# Minibinder design review: limonene-1,2-epoxide hydrolase

The target was limonene-1,2-epoxide hydrolase from Mycobacteriales.

Target sequence: MTSKIEQPRWASKDSAAGAASTPDEKIVLEFMDALTSNDAAKLIEYFAEDTMYQNMPLPPAYGRDAVEQTLAGLFTVMSIDAVETFHIGSSNGLVYTERVDVLRALPTGKSYNLSILGVFQLTEGKITGWRDYFDLREFEEAVDLPLRG

Starting minibinder: GEFSEFFLYVFLNPRGLKLLVAAMRKILEENPEFYERNKKALEKYEEAVENLGGDPDDEEEREQMEEVLEELFKRIKELKREVKRRKRRQ

Folding the sequences together gives this model.
């Protein structure tokens, strides 16, 4: 299946905006590519022991085991079918992505192209922090997957 | 292991457990060769979550939800792994 993510009008026309310029940015883009494996055990190999992952509208996970459990939990109810990173950049040891994830709710089969701003912290090539900012309500309504208690 | 704050927030409630049951049902509908072995477990989980009242102060119900969550999550992970292995052999 080919990518169905249409180039948004806000995406930079400079092709370099989505290309890695640093080693950390390269690792982050490799991690973005790995997301479509939908495999928490594979993904957790990118993480340090002292780490965190948070979908910002929802509670955080601290520590490698909790991050792996969070990813595994997400993959029980949804699939990441594609990820396209349109902009990537770094400042003060943080890597930022502006991207779209194509997410499919498993119970309903409905898909949504979710716009995400991601923040990554890396130490010695391993993720020590990952925070994603997005509109949770928009996603929940589009795919009929209520995630808030 | 213990469930993360995220996992408990999303899944340790009647709505969240119903999502997991629905996900299990969807997997089995798409992979019917696994249905008979998982039918009894699925029906047990469906009945358990259907009877939940959602009272936050009901400690017995909370303990029941925790047991169902642990079993259901483990079962779904193993089922997805088995389905993936079957498809690779085809």
């Amino acid at each position: 299946m080919t990518s169905k993510i249409e180039q948004p009008r806000w995406a930079s026309k400079d092709s370099a905006a989505g290309a890695a310029s640093t080693p950390d940015e390269k690792i982050v883009l490799e991690f973005m590519d790995a997301l479509t494996s939908n495999d928490a055990a594979k993904l957790i190999e990118y993480f340090a022991e002292d780490t965190m992952y948070q979908n910002m509208p929802l509670p955080p996970a601290y520590g490698r085991d909790a991050v792996e459990q969070t990813l595994a939990g997400l993959f029980t109810v949804m699939s990441i079918d594609a990820v396209e990173t349109f902009h990537i950049g770094s400042s003060n040891g943080l890597v930022y992505t502006e991207r779209v994830d194509v997410l499919r709710a498993l119970p309903t089969g409905k898909s949504y192209n979710l716009s995400i701003l991601g923040v990554f912290q890396l130490t010695e090539g391993k993720i020590t922090g990952w925070r994603d900012y997005f509109d949770l309500r928009e996603f929940e309504e589009a795919v009929d997957l209520p995630l808030r208690g | 292991g213990e469930f993360s704050e995220f996992f408990l927030y999303v899944f340790l409630n009647p709505r969240g457990l119903k999502l997991l049951v629905a996900a299990m049902r969807k997997i089995l509908e798409e992979n019917p060769e696994f249905y008979e072995r998982n039918k009894k477990a699925l029906e047990k989980y469906e009945e358990a979550v259907e009877n939940l009242g959602g009272d936050p102060d009901d400690e017995e119900e909370r303990e029941q939800m925790e047991e169902v969550l642990e079993e259901l999550f483990k079962r779904i992970k193993e089922l997805k792994r088995e389905v993936k292995r079957r498809k690779r052999r085809q």

None of these binders was made or assayed, so every structure and every effect on binding is a prediction.

## Helix 2 and the N-terminal loop

The first candidate carried L19->K in binder helix 2 and ranked far lower than the starting design, which remained the incumbent. L19 had rested against target L145 and P146, whereas the lysine variant could not be placed reliably on the target. A plausible reason is the cost of pressing a charged group against that nonpolar patch.

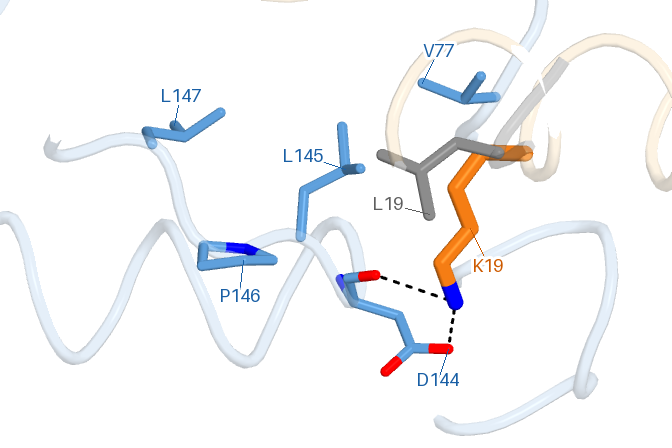
L19->K near target L145 and P146, with the old side chain in gray, the new one in orange and target residues in blue. Each close-up shows one of several predicted models, with close polar atoms joined by dashes; only those that persist from model to model count as bonds in the text.

Swapping F3->L in the binder's N-terminal loop left the ranking about where it was. Leucine lay against target Q69 as phenylalanine had, so the ring appeared dispensable. Binder S4 lost a hydrogen bond to that glutamine and binder F7 lost its contact with it, at no evident cost. The swap was not kept.

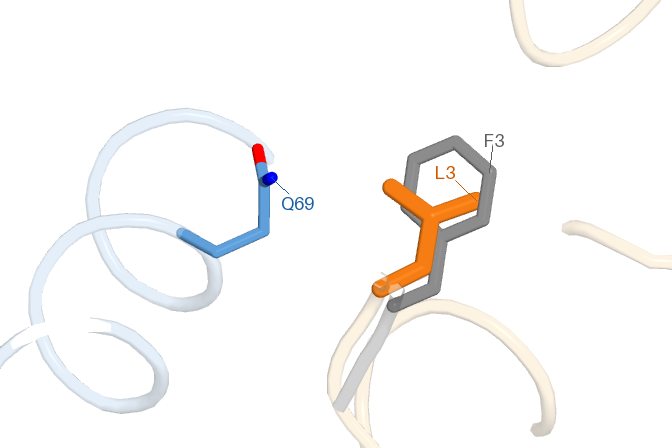
F3->L beside target Q69.

With L19->A in helix 2, the predicted effect was neutral and the incumbent stayed. Alanine gave up leucine's packing against target L145 and P146 and only grazed target V77, P107 and L145. Since that loss was tolerated, the earlier lysine had probably suffered from what it introduced, such as its charge.

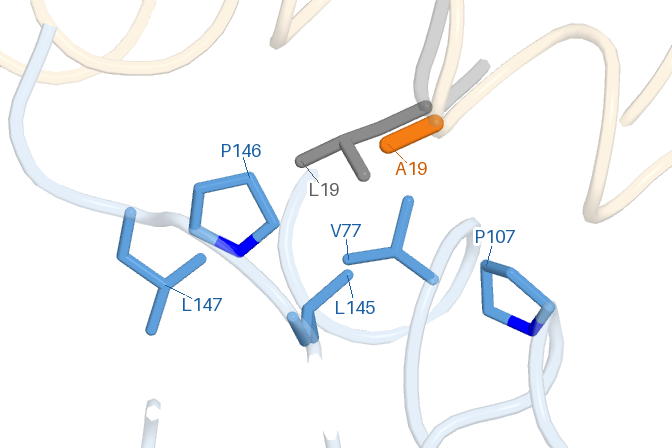
L19->A among target V77, P107, L145 and P146.

## Helix 1 and its neighbors in helix 2

A candidate combining E5->A and F6->W in helix 1 ranked level with the incumbent and was set aside. Binder E5 had leaned on target P59, while alanine merely brushed target P59 and P60. Tryptophan kept the phenylalanine's contacts with target L58, T70 and L74 and extended to P59 and G73; binder S4 lost a hydrogen bond to target Q69. This largely nonpolar surface seemed to have room for a bigger ring.

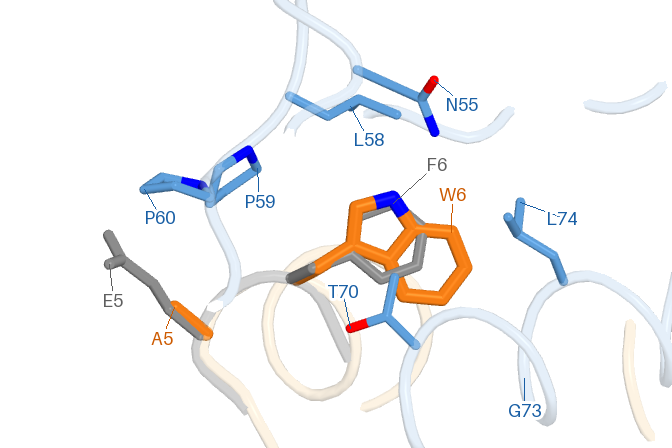
F6->W and E5->A with target L58, P59, P60, T70 and L74.

Pairing F11->W in helix 1 with A23->K in helix 2 had a strongly negative predicted effect. In the incumbent, F11 covered target G73 and V77, and A23 sat just within reach of target T76, V77 and P107. No dependable binding arrangement emerged for the variant. Both swaps added bulk near target V77 and one added charge, so either could have been responsible.

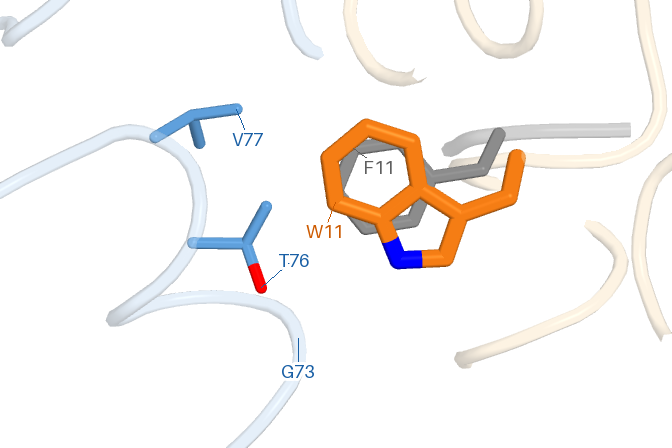
F11->W beside target G73, T76 and V77.

F6->W in helix 1, together with R15->K in helix 2, made no appreciable difference, and neither was retained. The tryptophan again added contacts with target P59 and G73. Lysine stayed against target P146 but lacked arginine's hydrogen bond to the backbone of target R148. The swaps may each have been neutral, or a small gain may have offset a small loss.

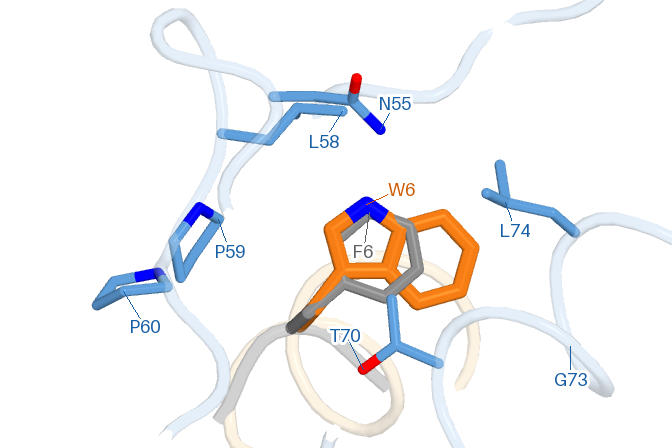
F6->W among target L58, P59, T70, G73 and L74.

## The N-terminal loop and helix 3

The predicted effect of E2->L, in the N-terminal loop, was negligible, leaving the incumbent in place. Binder residue 2 hydrogen-bonded to target Q69 through its own backbone before and after, which would explain why the side chain mattered little. Binder F7 lost its contact with the same glutamine.

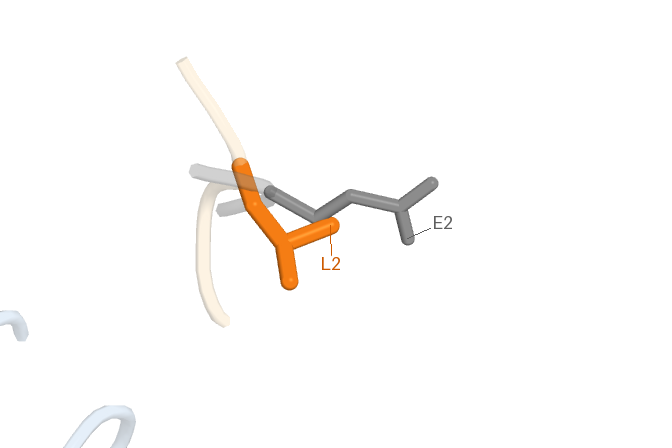
E2->L, with no target residue close enough to be drawn.

Y45->F in helix 3 ranked neither higher nor lower and was not adopted. Neither ring had a persistent contact with the target, so removing the tyrosine hydroxyl took nothing directly from the interface.

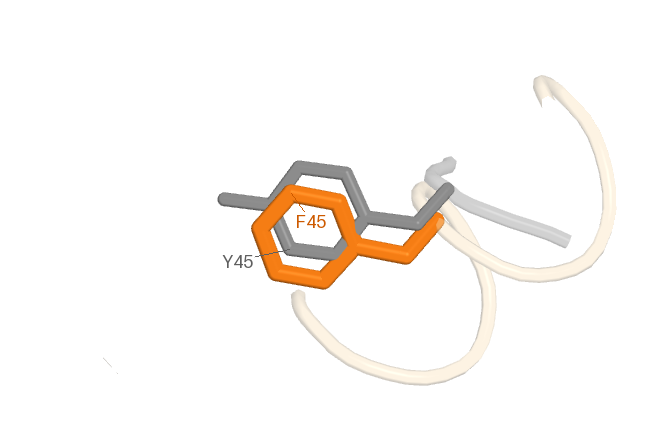
Y45->F, with no target residue near enough to show.

## Helices 1, 2 and 4 around target Q69 to M78

The candidate with F11->M in helix 1 and K80->R in helix 4 ranked lower. Methionine still met target V77 but no longer covered target G73. Arginine kept lysine's hydrogen bond to the backbone of target F75, added one to the backbone of target M78 and lay against target L106. Elsewhere, binder L20 gained contact with target V77 and binder K84 bonded to the backbone of target S37, while binder F3 left target Q69 and binder F73 left target G73.

Glycine exposes a flat stretch of helix that suits an aromatic ring, and uncovering it may have outweighed the gains. Neither swap was tried alone, however.

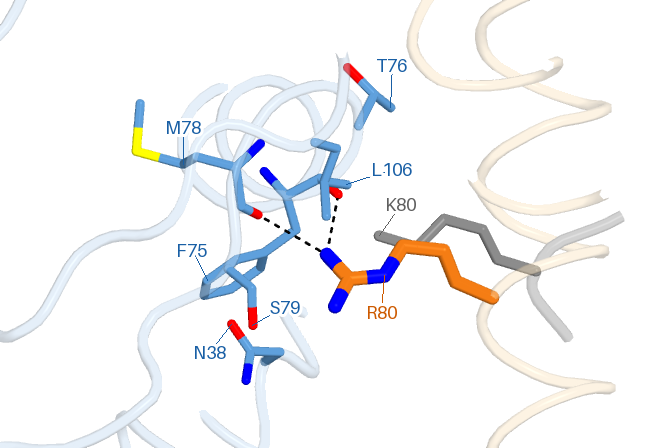
K80->R near target F75, M78 and L106.

The candidate with F7->L in helix 1 and L19->A in helix 2 ranked higher and became the incumbent. F7 had spanned target Q69 and G73, while leucine reached only Q69. A19 again traded packing against target L145 and P146 for glancing contacts. Binder F3 also loosened from target Q69, and binder S4 lost a hydrogen bond to it.

These losses did not explain the improvement. Because L19->A alone had been neutral, the gain probably came from F7->L, by itself or in concert with the alanine. Both swaps were carried forward.

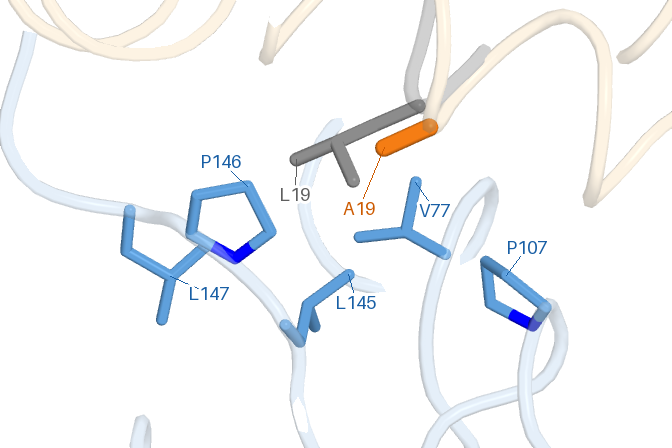
L19->A with target V77, P107, L145 and P146.

On its own, F11->W in helix 1 had a large negative predicted effect against the new incumbent. Tryptophan touched target G73 and V77 just as phenylalanine had, so the contacts offered no explanation; perhaps the larger ring fitted the space poorly. This swap might have sufficed to spoil the earlier pairing with A23->K, although that did not clear the lysine.

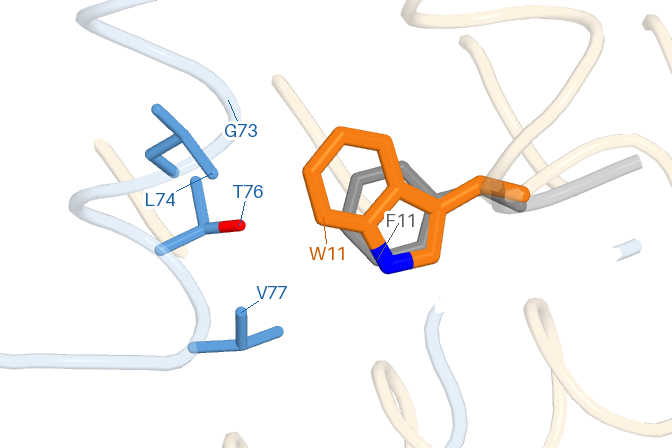
F11->W alongside target G73, L74, T76 and V77.

Reversing a charge near the end of helix 4 with R88->E left the rank essentially unchanged, and the swap was dropped. Neither arginine nor glutamate engaged the target consistently, which fitted the apparent indifference to charge at this position.

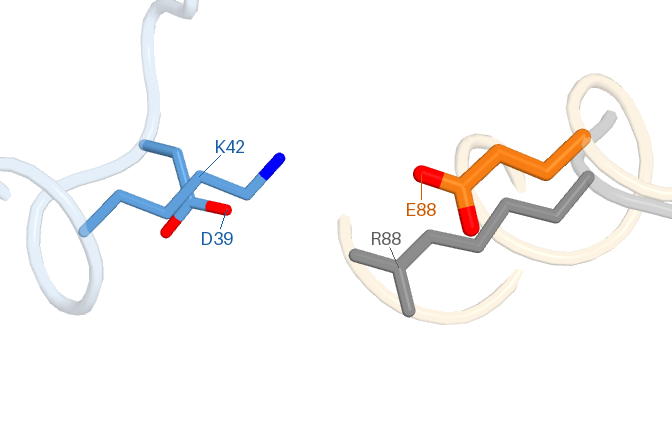
R88->E with target D39 and K42.

For L20->M in helix 2, the predicted effect was positive, and this candidate took over as incumbent. Leucine had only skimmed target T76 and V77, whereas methionine settled against both. Binder K77 also gained a contact with target A72. The longer, unbranched side chain probably bridged a gap that leucine could not, while staying nonpolar enough for the threonine and valine methyl groups.

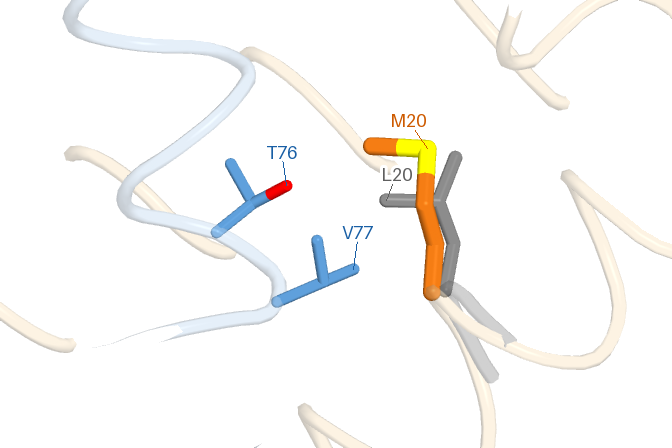
L20->M beside target T76 and V77.

Two swaps in helix 4, K80->Q and K84->Q, ranked on a par with the incumbent and were not kept. Q80 preserved the hydrogen bond to the backbone of target F75, suggesting that a neutral donor would serve. Binder K84 had formed a salt bridge with target D39, while glutamine made only faint contact with target S37. Binder S4 also parted from target A66, and binder R15 lost its bond to the backbone of target R148. Salt bridges open to water often contribute little, which may have been the case here.

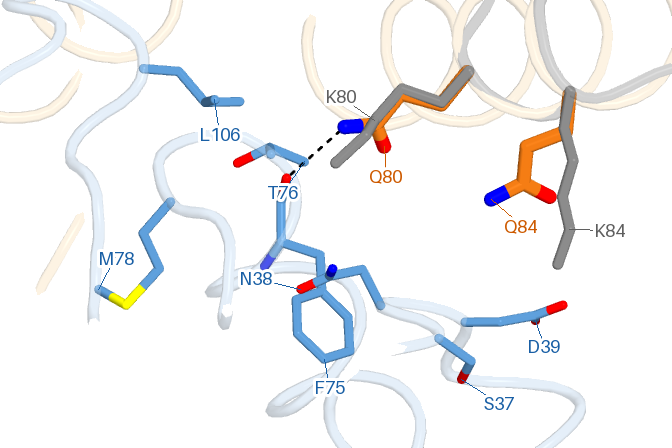
K80->Q and K84->Q near target S37, D39 and F75.

## Helix 1 and the segments on either side

Combining F6->S in helix 1 with R15->Y in helix 2 gave a negative predicted effect. Serine abandoned the ring's contacts with target L58, T70 and L74, instead touching target P59 and hydrogen-bonding to its backbone. Tyrosine hardly reached target P146, where arginine had packed, and lost the bond to the backbone of target R148. Binder S4 gained a hydrogen bond to target T70. The new polar contacts apparently did not repay the lost packing, though the blame could not be divided between the swaps.

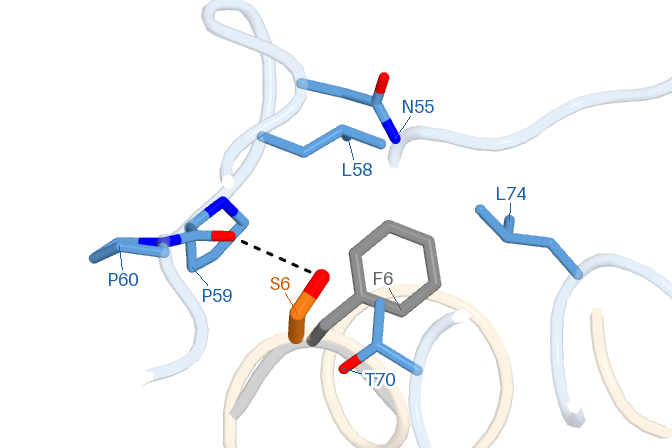
F6->S among target L58, P59, T70 and L74.

F6->T and V10->E, both in helix 1, together ranked far lower than the incumbent. F6 had lain against target L58, T70 and L74, and V10 against target L147, but the variant yielded no trustworthy complex. Replacing a ring with a small polar residue while putting a carboxylate beside a leucine probably removed too much of the helix's hydrophobic face.

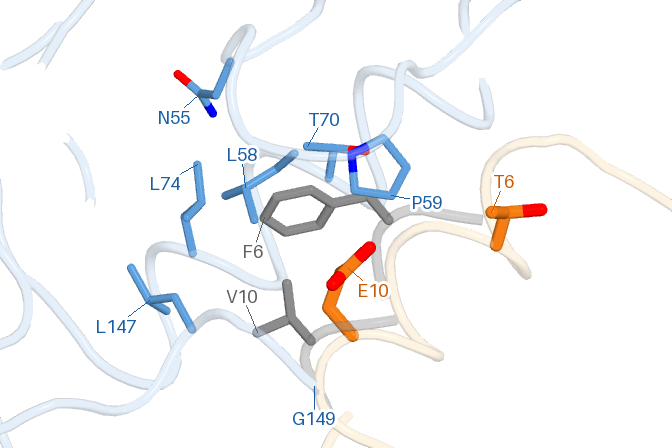
F6->T and V10->E, laid onto the earlier design's pose, with target L58, T70, L74 and L147.

In the N-terminal loop, F3->Y was neutral in its predicted effect, so the incumbent stood. By this stage F3 made only marginal contact with target Q69, and tyrosine did the same, with no evident target partner for its hydroxyl. Binder K77 lost its contact with target A72 without apparent penalty.

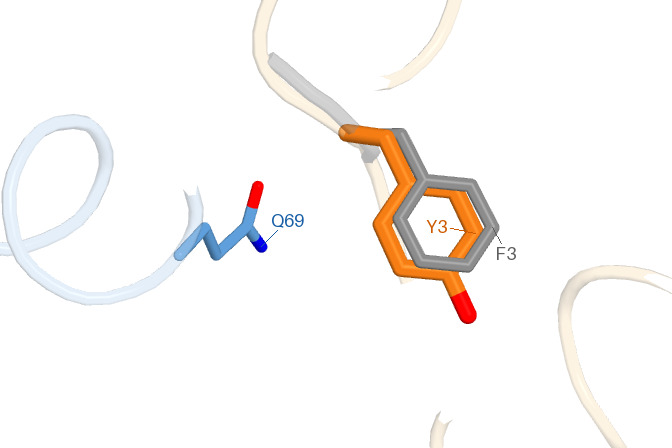
F3->Y next to target Q69.

A candidate bearing F6->K and F11->W in helix 1 ranked much lower. The incumbent's phenylalanines had covered target L58, T70 and L74 from position 6 and target G73 and V77 from position 11; the variant's placement was too uncertain to read new contacts. F11->W had already been very damaging alone, so the lysine's share was unknown, although a charge would be expected to suit that surface poorly.

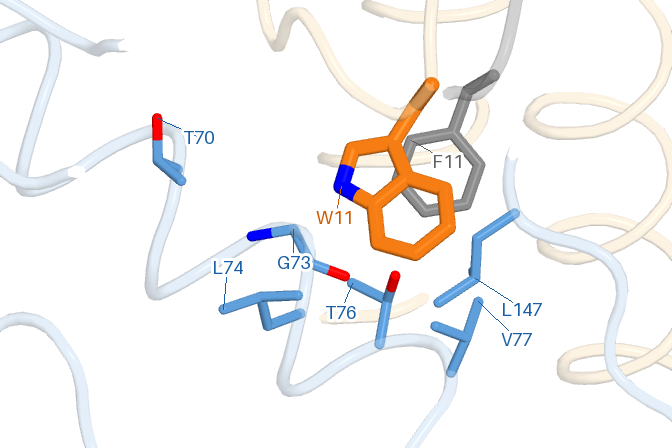
F11->W with target G73, L74, V77 and L147.

## Helix 2 near target V77 and P107

The predicted effect of A19->L with A23->T, both in helix 2, was negative, and neither swap was kept. Leucine restored the packing against target L145 and P146. Binder A23 had nestled against target V77 and P107, whereas threonine met target T76 and L106 and hydrogen-bonded to the T76 backbone. New hydrogen bonds also joined binder S4 to target T70 and binder R15 to the backbone of target P146, but binder N13 left target G149 and binder A22 left target P107.

Leucine and alanine had ranked alike at position 19 in the starting design, so the branched threonine was the likelier culprit, perhaps by nudging the helix away from target P107. It was never tried alone.

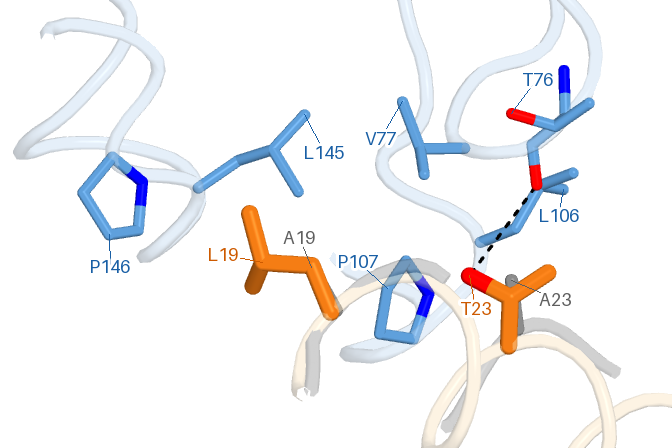
A23->T and A19->L with target T76, V77, L106, P107, L145 and P146.

## The whole interface

The best design overall carried F7->L, L19->A and L20->M. It ranked far higher than the start, and its interface was predicted with confidence.

Final minibinder: GEFSEFLLYVFLNPRGLKAMVAAMRKILEENPEFYERNKKALEKYEEAVENLGGDPDDEEEREQMEEVLEELFKRIKELKREVKRRKRRQ

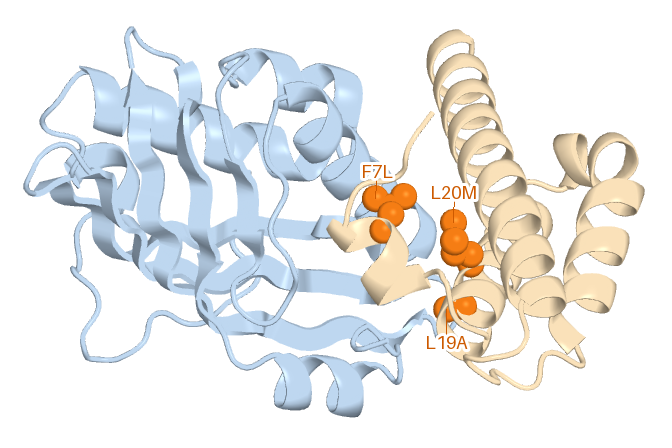
The final complex, with the target in pale blue, the binder in pale orange and the side chains that differ from the start as orange spheres.

The predictions favored a hydrophobic face on binder helix 1, with F6 against target L58, T70 and L74, V10 against target L147, and F11 over target G73 and V77. Position 6 accepted phenylalanine or tryptophan, while position 11 did best with phenylalanine. Leucine was preferred at position 7, at least alongside A19. Binder Y9, against target L58 and P59, and binder F73, against target A72, G73 and T76, also belonged to the interface but were never varied.

On binder helix 2, the predictions favored methionine at position 20 to reach target T76 and V77, a nonpolar residue at 19 (alanine in the best design), and a small alanine at 23 beside target P107. On helix 4, a hydrogen-bond donor at position 80, lysine or glutamine, sufficed to meet the backbone of target F75. The swaps tried at binder positions 2, 3, 45, 84 and 88 made little difference.

The clearest things to avoid on the binder were tryptophan at 11 and lysine at 19, each predicted to be very harmful alone. Paired swaps argued, less directly, against polar or charged residues at 6 and 10 and larger ones at 23. Overall, the predictions favored well-fitted nonpolar packing, and extra hydrogen bonds did not rescue the candidates that disturbed it.